Mutating a minibinder against a bacterial sigma-70 family factor

A tryptophan sits on a helical face of the target, a bacterial RNA polymerase sigma factor of the sigma-70 family, among a mix of hydrophobic and charged side chains. A 64-residue minibinder lays its second and third helices across this face. All structures and binding effects described here are computed, and none is measured.

Target sequence: MKNLEVEAILKFYRYVDLDIKVASEWLEQYEAGYNPLGAVVYDGMPHGNTLSDSTALLAVKLAEADTRESIDTLKKRIKELKKLRTEIFKEISALTPIHKTIISGFYIKGQKWERIAEQISYSVRQSKNIRCVALEALGGKFARNRNISRSKIIGEIIK

Starting binder: SDELLEKYPEEVQYLIRSHKRIARALAERTGSEKVYEKGLRATAVLLAKKFGFDVEELVRAARQ

Computed backbone of the complex, before any changes:
């Protein structure tokens, strides 16, 4: 896995919680609008006010299917995002302490190089060189984690 | 073109693009462009409120 691809996955990871929150708020809106009572079967009392217009009935059916498909798609997306969050965190946590401090500090926390270098007792220049080694190590871990390397979402991110 | 969106923070650009893909997938599965517009607007509204941007301006930028 190339260093640019690892950086794209780290950018995804930095925003994944907000990504989940946005998708979850969409899901809540769709679920609030979903009325299971609206799927009530006619009880056999159609008198003077029947919905015999097949066009109107079809429109109701399409609206219900539309909402249900949206709910199902959002649930699947949220589950996949949460799974990726867990798997990426696991691989970052498995890095050496120096590599983990650099990767977490620079890509996740947005720390300046002076602060990162201070934490690991290296120069800024040395810390930037170690960053490349840390990205290569993490790339190997991501490539071997099938939950990450086979993900459709990850495939879209890294192109 | 993403020209209108490019003036926003990288975080906002990333999330708009991420959720446009979700909204497009929902629209394709349902056959409804209204689902696309609804999803895109919901994302833009949430981000504009969280980061303090003008809601309608961000919605327009997201529609590109």
């Amino acid at each position: 896995m190339k260093n640019l691809e690892v950086e794209a996955i780290l950018k995804f990871y930095r925003y994944v919680d907000l990504d989940i929150k946005v998708a979850s708020e969409w899901l809540e809106q769709y679920e609030a609008g979903y009325n299971p009572l609206g799927a009530v079967v006619y009880d056999g009392m159609p008198h003077g006010n029947t919905l015999s217009d097949s066009t109107a009935l079809l429109a109701v059916k399409l609206a219900e299917a539309d909402t249900r498909e949206s709910i199902d798609t959002l649930k699947k997306r949220i589950k996949e995002l949460k799974k990726l969050r867990t798997e990426i965190f696991k691989e970052i946590s498995a890095l050496t302490p120096i590599h983990k401090t650099i990767i977490s500090g620079f890509y996740i926390k947005g720390q300046k190089w002076e602060r990162i270098a201070e934490q690991i007792s290296y120069s800024v220049r040395q810390s930037k060189n170690i960053r490349c080694v840390a990205l290569e190590a993490l790339g190997g871990k991501f490539a071997r984690n099938r939950n990450i390397s086979r993900s459709k979402i990850i495939g879209e991110i890294i192109k | 073109s993403d020209e209108l969106l490019e003036k926003y923070p990288e975080e906002v650009q990333y999330l708009i693009r991420s959720h446009k893909r979700i909204a497009r997938a929902l629209a394709e599965r349902t056959g409804s462009e209204k689902v696309y517009e609804k999803g895109l607007r919901a994302t833009a509204v949430l981000l504009a409120k969280k980061f303090g941007f003008d809601v309608e301006e961000l919605v327009r930028a997201a529609r590109q």

In the starting model, binder I22, A23, L26, A42 and T43 surround target W26. Binder S18 and H19 hydrogen-bond to target D19, while binder E10, E11, Y14 and L15 cover the target from K11 to D19. Each step mutates the current lead, the best design so far.

The first step is K50E, in helix 3, and predicted binding is essentially unchanged. The lysine rests against target L18; the glutamate keeps that contact and adds a salt bridge to target K21. The charges are complementary, but the pairing brings no clear benefit here, and the starting design remains the lead.

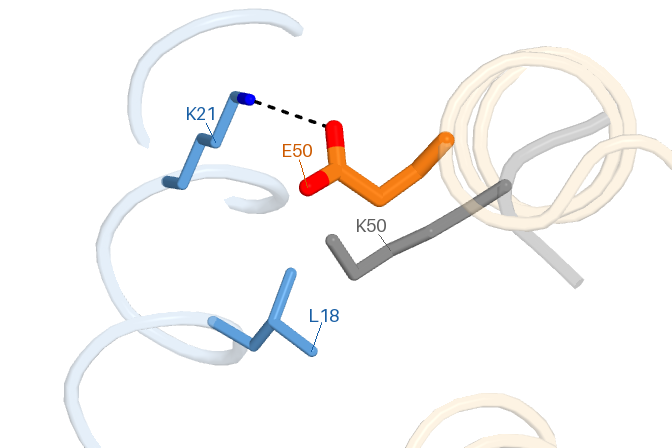
K50E beside target L18 and K21, with the old side chain in gray, the new one in orange and target residues in blue. In every panel, a dashed line is a polar contact in that particular model; only those that persist from model to model count as bonds in the text.

Pairing R21Y in helix 2 with K38M in helix 3 reduces predicted binding. In the lead, binder R21 lies against target E156 and binder K38 grazes target Y30. The variant cannot be placed reliably on the target. Losing a positive charge beside a glutamate may matter, but this step does not separate the two mutations.

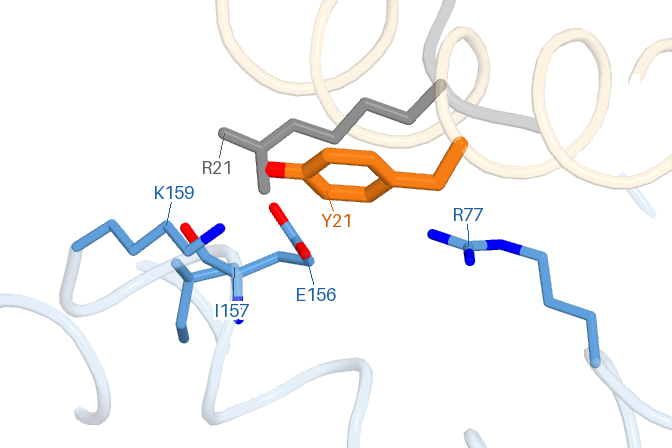
R21Y with target R77, E156, I157 and K159.

With F51E, in helix 3, predicted binding is reduced. The phenylalanine only brushes target L18, and the variant has no dependable bound model. A carboxylate is probably a poor replacement for a hydrophobic ring beside a leucine, though so light a contact may not be the whole explanation.

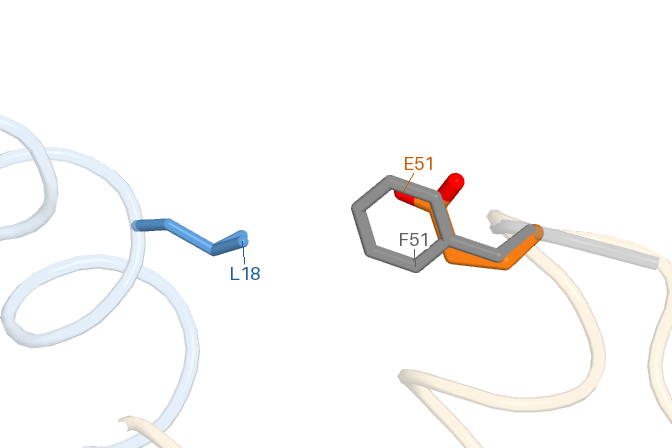
F51E near target L18, with the variant laid onto the earlier design's pose.

A23L, in helix 2, reduces predicted binding. The alanine's methyl group sits directly against target W26, and with leucine the binder's placement becomes uncertain. The likely reason is that there is too little room beside the indole for three more carbons.

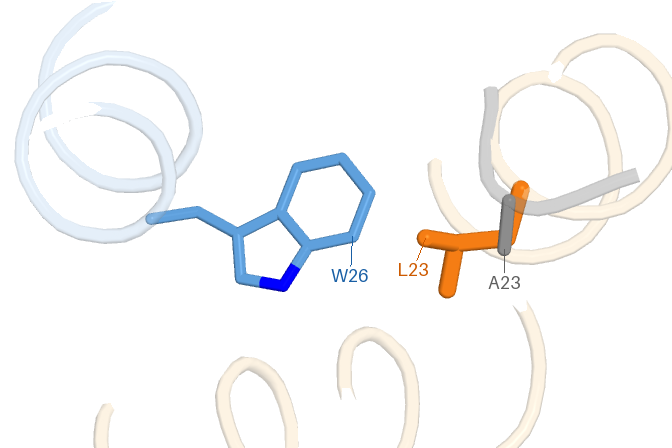
A23L next to target W26.

Y14F, in helix 2, leaves predicted binding about the same. Phenylalanine lies against target K11, F12 and Y15 just as tyrosine does, which suggests that the ring does the work and the hydroxyl is dispensable. The current lead keeps its tyrosine.

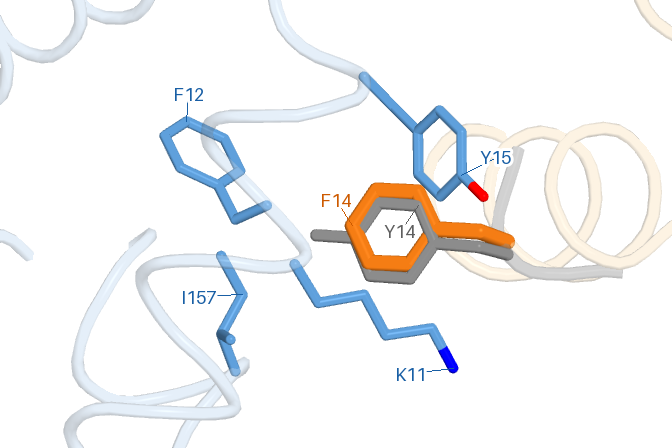
Y14F among target K11, F12, Y15 and I157.

The next step combines T30V in helix 2 with L46M in helix 3, and predicted binding hardly moves. Valine retains the threonine's contact with target D66 and also reaches target E69, while methionine meets target E25 as leucine did. Both replacements are close in size to the originals and seem to do much the same job. Neither is kept.

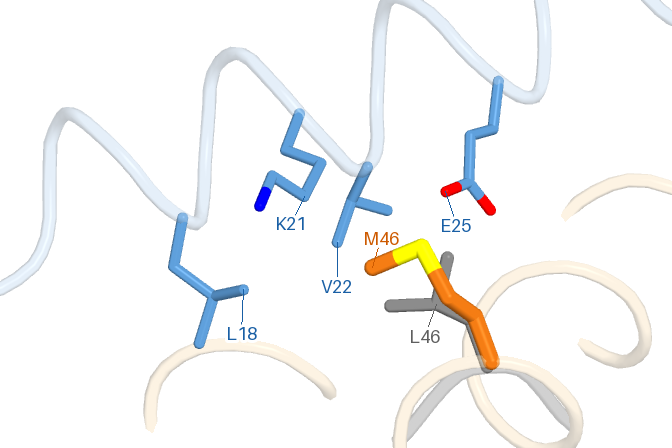
L46M with target L18, K21, V22 and E25.

For A42S with K50S, both in helix 3, predicted binding is effectively unchanged. Binder S42 stays against target W26 and gains a hydrogen bond to target Q29, whereas the short S50 gives up the lysine's contact with target L18. A gain may offset a loss, or both may be minor. The lead stays as it is.

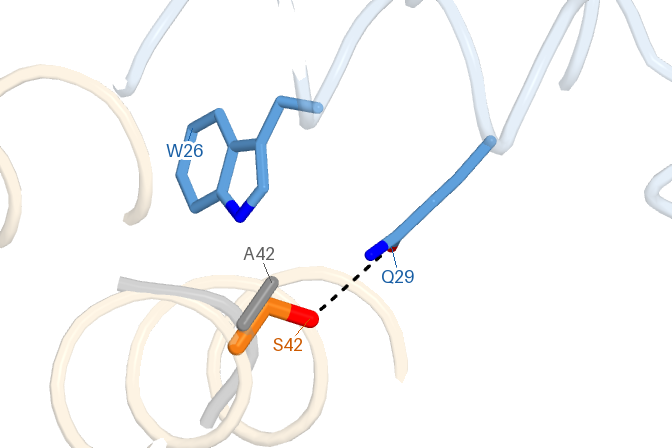
A42S beside target W26 and Q29.

L15P, in helix 2, greatly reduces predicted binding. The leucine covers target L18 and D19, and no convincing complex emerges with proline. Proline lacks the amide hydrogen needed for a helical hydrogen bond, so it probably distorts this interface helix as well as removing a hydrophobic contact.

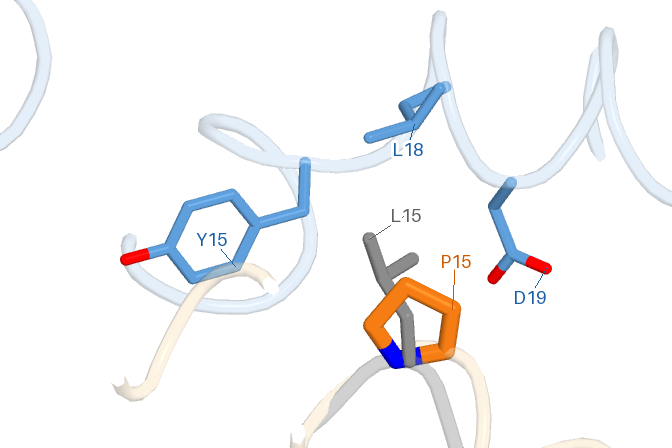
L15P near target Y15, L18 and D19, with the variant laid onto the earlier design's pose.

After S18R, in helix 2, predicted binding is about level with the lead. The serine's hydrogen bond to target D19 becomes a salt bridge, and the arginine reaches target F12, but it also comes near the positive charge of target R77. Binder Y14 loses target F12, while binder L46 and L47 pick up target K21 and L18, respectively. These changes may roughly cancel, and the mutation is not retained.

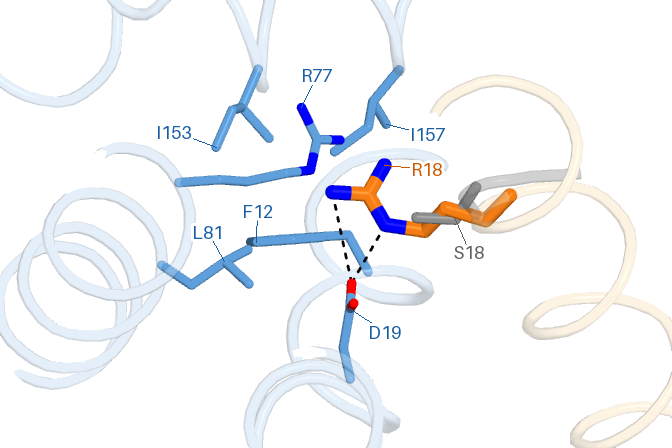
S18R with target F12, D19, R77 and their neighbors.

Together, H19N and L26Y in helix 2 and F51Y in helix 3 reduce predicted binding. In the lead, binder H19 hydrogen-bonds to target D19 and touches target V22, A23 and W26. Binder L26 nestles among target W26, S70, T73 and L74, and binder F51 skims target L18. The variant gives no trustworthy arrangement, so the loss cannot be assigned to any one mutation.

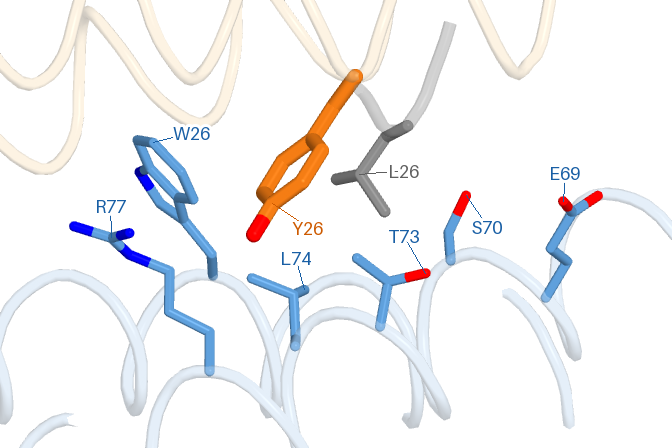
Binder L26Y among target W26, E69, S70, T73, L74 and R77.

With H19N and I22V in helix 2 and K38M in helix 3, predicted binding is greatly improved. Asparagine keeps a hydrogen bond to target D19 but sheds the histidine's other contacts. Valine touches target W26 and R77 as isoleucine did, and methionine settles against target Y30, which lysine only grazed. Binder S18 loses its hydrogen bond to target D19, and binder L26 loses target S70.

Smaller side chains may let helix 2 seat more comfortably, and methionine suits an aromatic neighbor, but the contacts alone do not explain so large a gain. H19N and K38M each appeared earlier in an unfavorable combination, so the accompanying mutations evidently matter. All three are carried forward as the current lead.

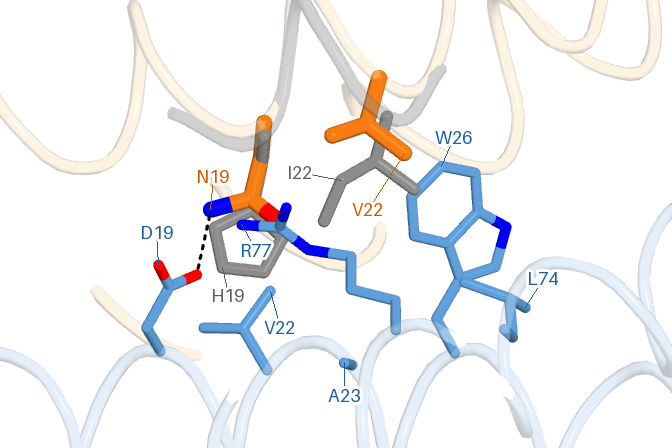
Binder H19N and I22V facing target D19, V22, A23, W26, L74 and R77.

K50E, now made on this lead, improves predicted binding. As before, the glutamate keeps the contact with target L18 and forms a salt bridge to target K21; binder L26 also regains target S70. The same mutation was neutral in the starting design, so its value appears to depend on how the rest of the interface sits. E50 joins the lead.

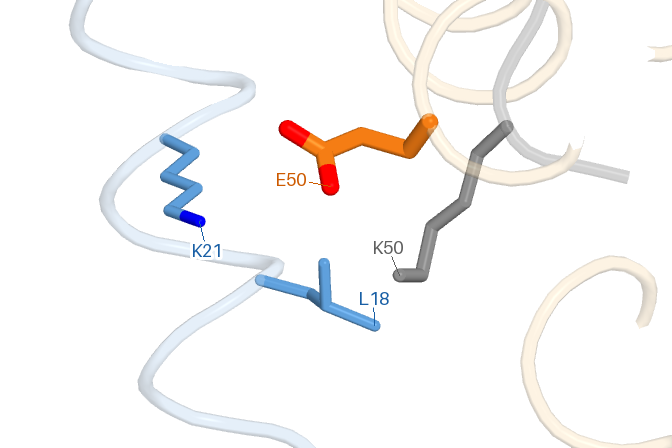
K50E beside target L18 and K21.

Combining L26Y in helix 2 with V45T in helix 3 gives improved predicted binding. The tyrosine keeps target W26 and T73 and exchanges target S70 for R77, whose guanidinium group can lie favorably against an aromatic ring. Binder T45 lightly touches target E25 and Q29, where valine had no consistent partner, and binder T30 loses target D66. Neither mutation is tested alone, and L26Y was earlier part of an unfavorable trio, so the credit goes to the pair. Both are kept.

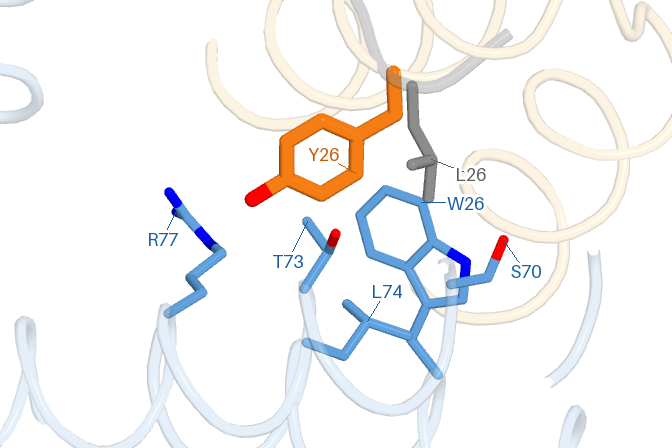
Binder L26Y with target W26, S70, T73, L74 and R77.

K49H, in helix 3, sharply reduces predicted binding. The lysine makes only glancing contact with target E25, yet the variant has no well-defined position on the target. Histidine is shorter and mostly neutral, so a longer-range attraction or some helix stability may be lost. The direct contacts do not account for the size of the effect.

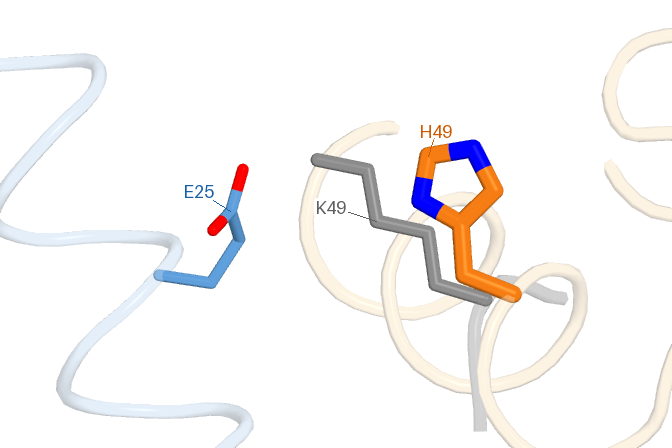
K49H near target E25.

With V22E, in the binder's helix 2, predicted binding is greatly reduced. Glutamate preserves the valine's contacts with target W26 and R77 and adds a salt bridge to the arginine. Binder N19, Y26 and T30 gain target W26, L74 and D66, respectively, while binder M38 loses target Q29. These contacts look favorable, but the salt bridge may fail to repay the cost of stripping water from a carboxylate beside the tryptophan.

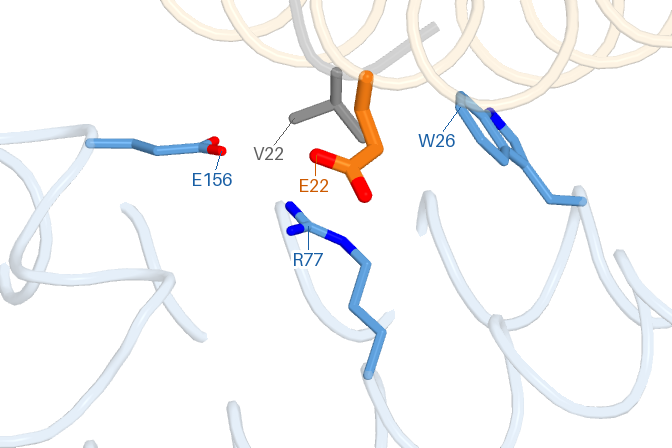
Binder V22E with target W26, R77 and E156.

G39L, in helix 3, leaves predicted binding reduced. Glycine scarcely meets target W26, whereas leucine presses against it and makes a backbone hydrogen bond to it. Binder E10, N19 and Y26 add contacts with target K11, W26 and S70, respectively, but binder A42 comes away from target E25 and W26. The added bulk plausibly props that part of helix 3 off the surface.

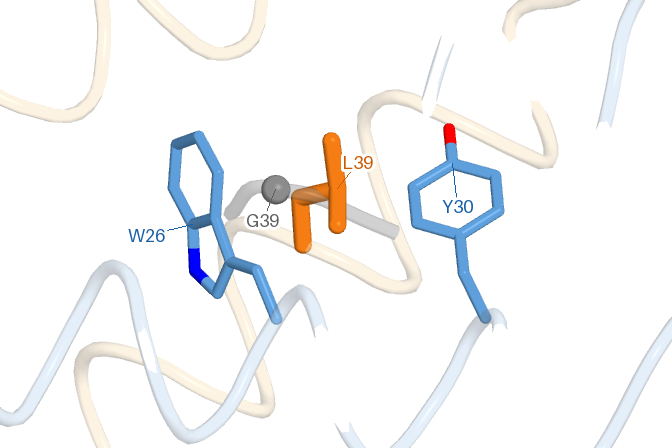
G39L beside target W26 and Y30.

E10I in helix 2 and E50V in helix 3 together strongly reduce predicted binding. In the lead these glutamates form salt bridges to target K11 and K21, respectively, and binder E50 also touches target L18. Neither hydrophobic replacement can pair with a lysine's charge, and the variant yields no reliable complex. Lost charge pairing is a reasonable explanation, though each mutation's share is unknown.

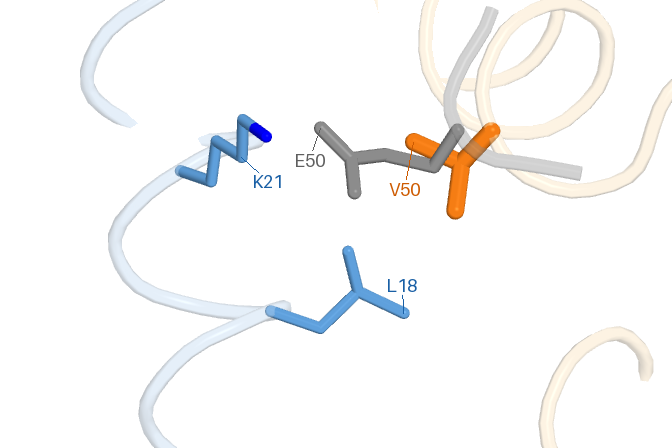
E50V with target L18 and K21.

The best design overall carries H19N, I22V, L26Y, K38M, V45T and K50E. Its predicted binding is greatly improved over the start, and its interface is modelled with confidence.

Final binder: SDELLEKYPEEVQYLIRSNKRVARAYAERTGSEKVYEMGLRATATLLAKEFGFDVEELVRAARQ

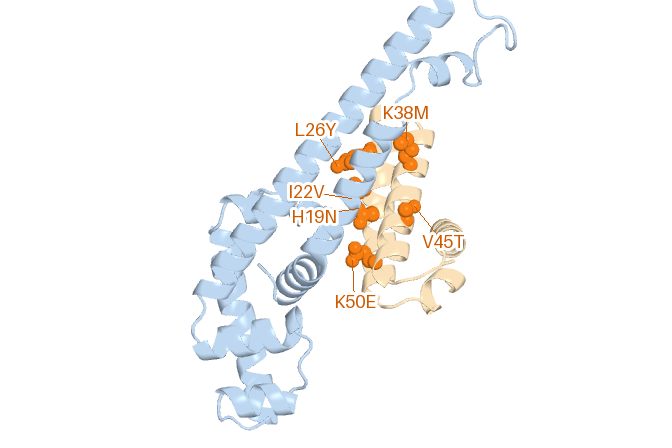
The whole final complex, with the target in pale blue, the binder in pale orange and side chains that differ from the start as orange spheres.

The predictions favor a binder that fits compact side chains around target W26: valine at binder position 22, alanine at 23, glycine at 39 and a small residue at 42. Around these, they favor an asparagine at 19 hydrogen-bonded to target D19, a methionine at 38 against target Q29 and Y30, and a tyrosine at 26 reaching target T73 and R77, accompanied by threonine at 45. Those four, like the valine, are supported only in combination. Further along the site, the preferred binder has an aromatic ring at 14, leucine at 15, and hydrophobic residues at 46 and 51, with glutamates at 10 and 50 facing target K11 and K21 and lysine retained at 49.

The predictions argue against leucine's bulk at binder positions 23 and 39, negative charge at 22 or 51, proline within helix 2, and replacing both lysine-facing glutamates with hydrophobic residues. Extra contacts alone do not ensure better predicted binding, particularly beside the tryptophan, where a close, uncharged fit appears to matter more.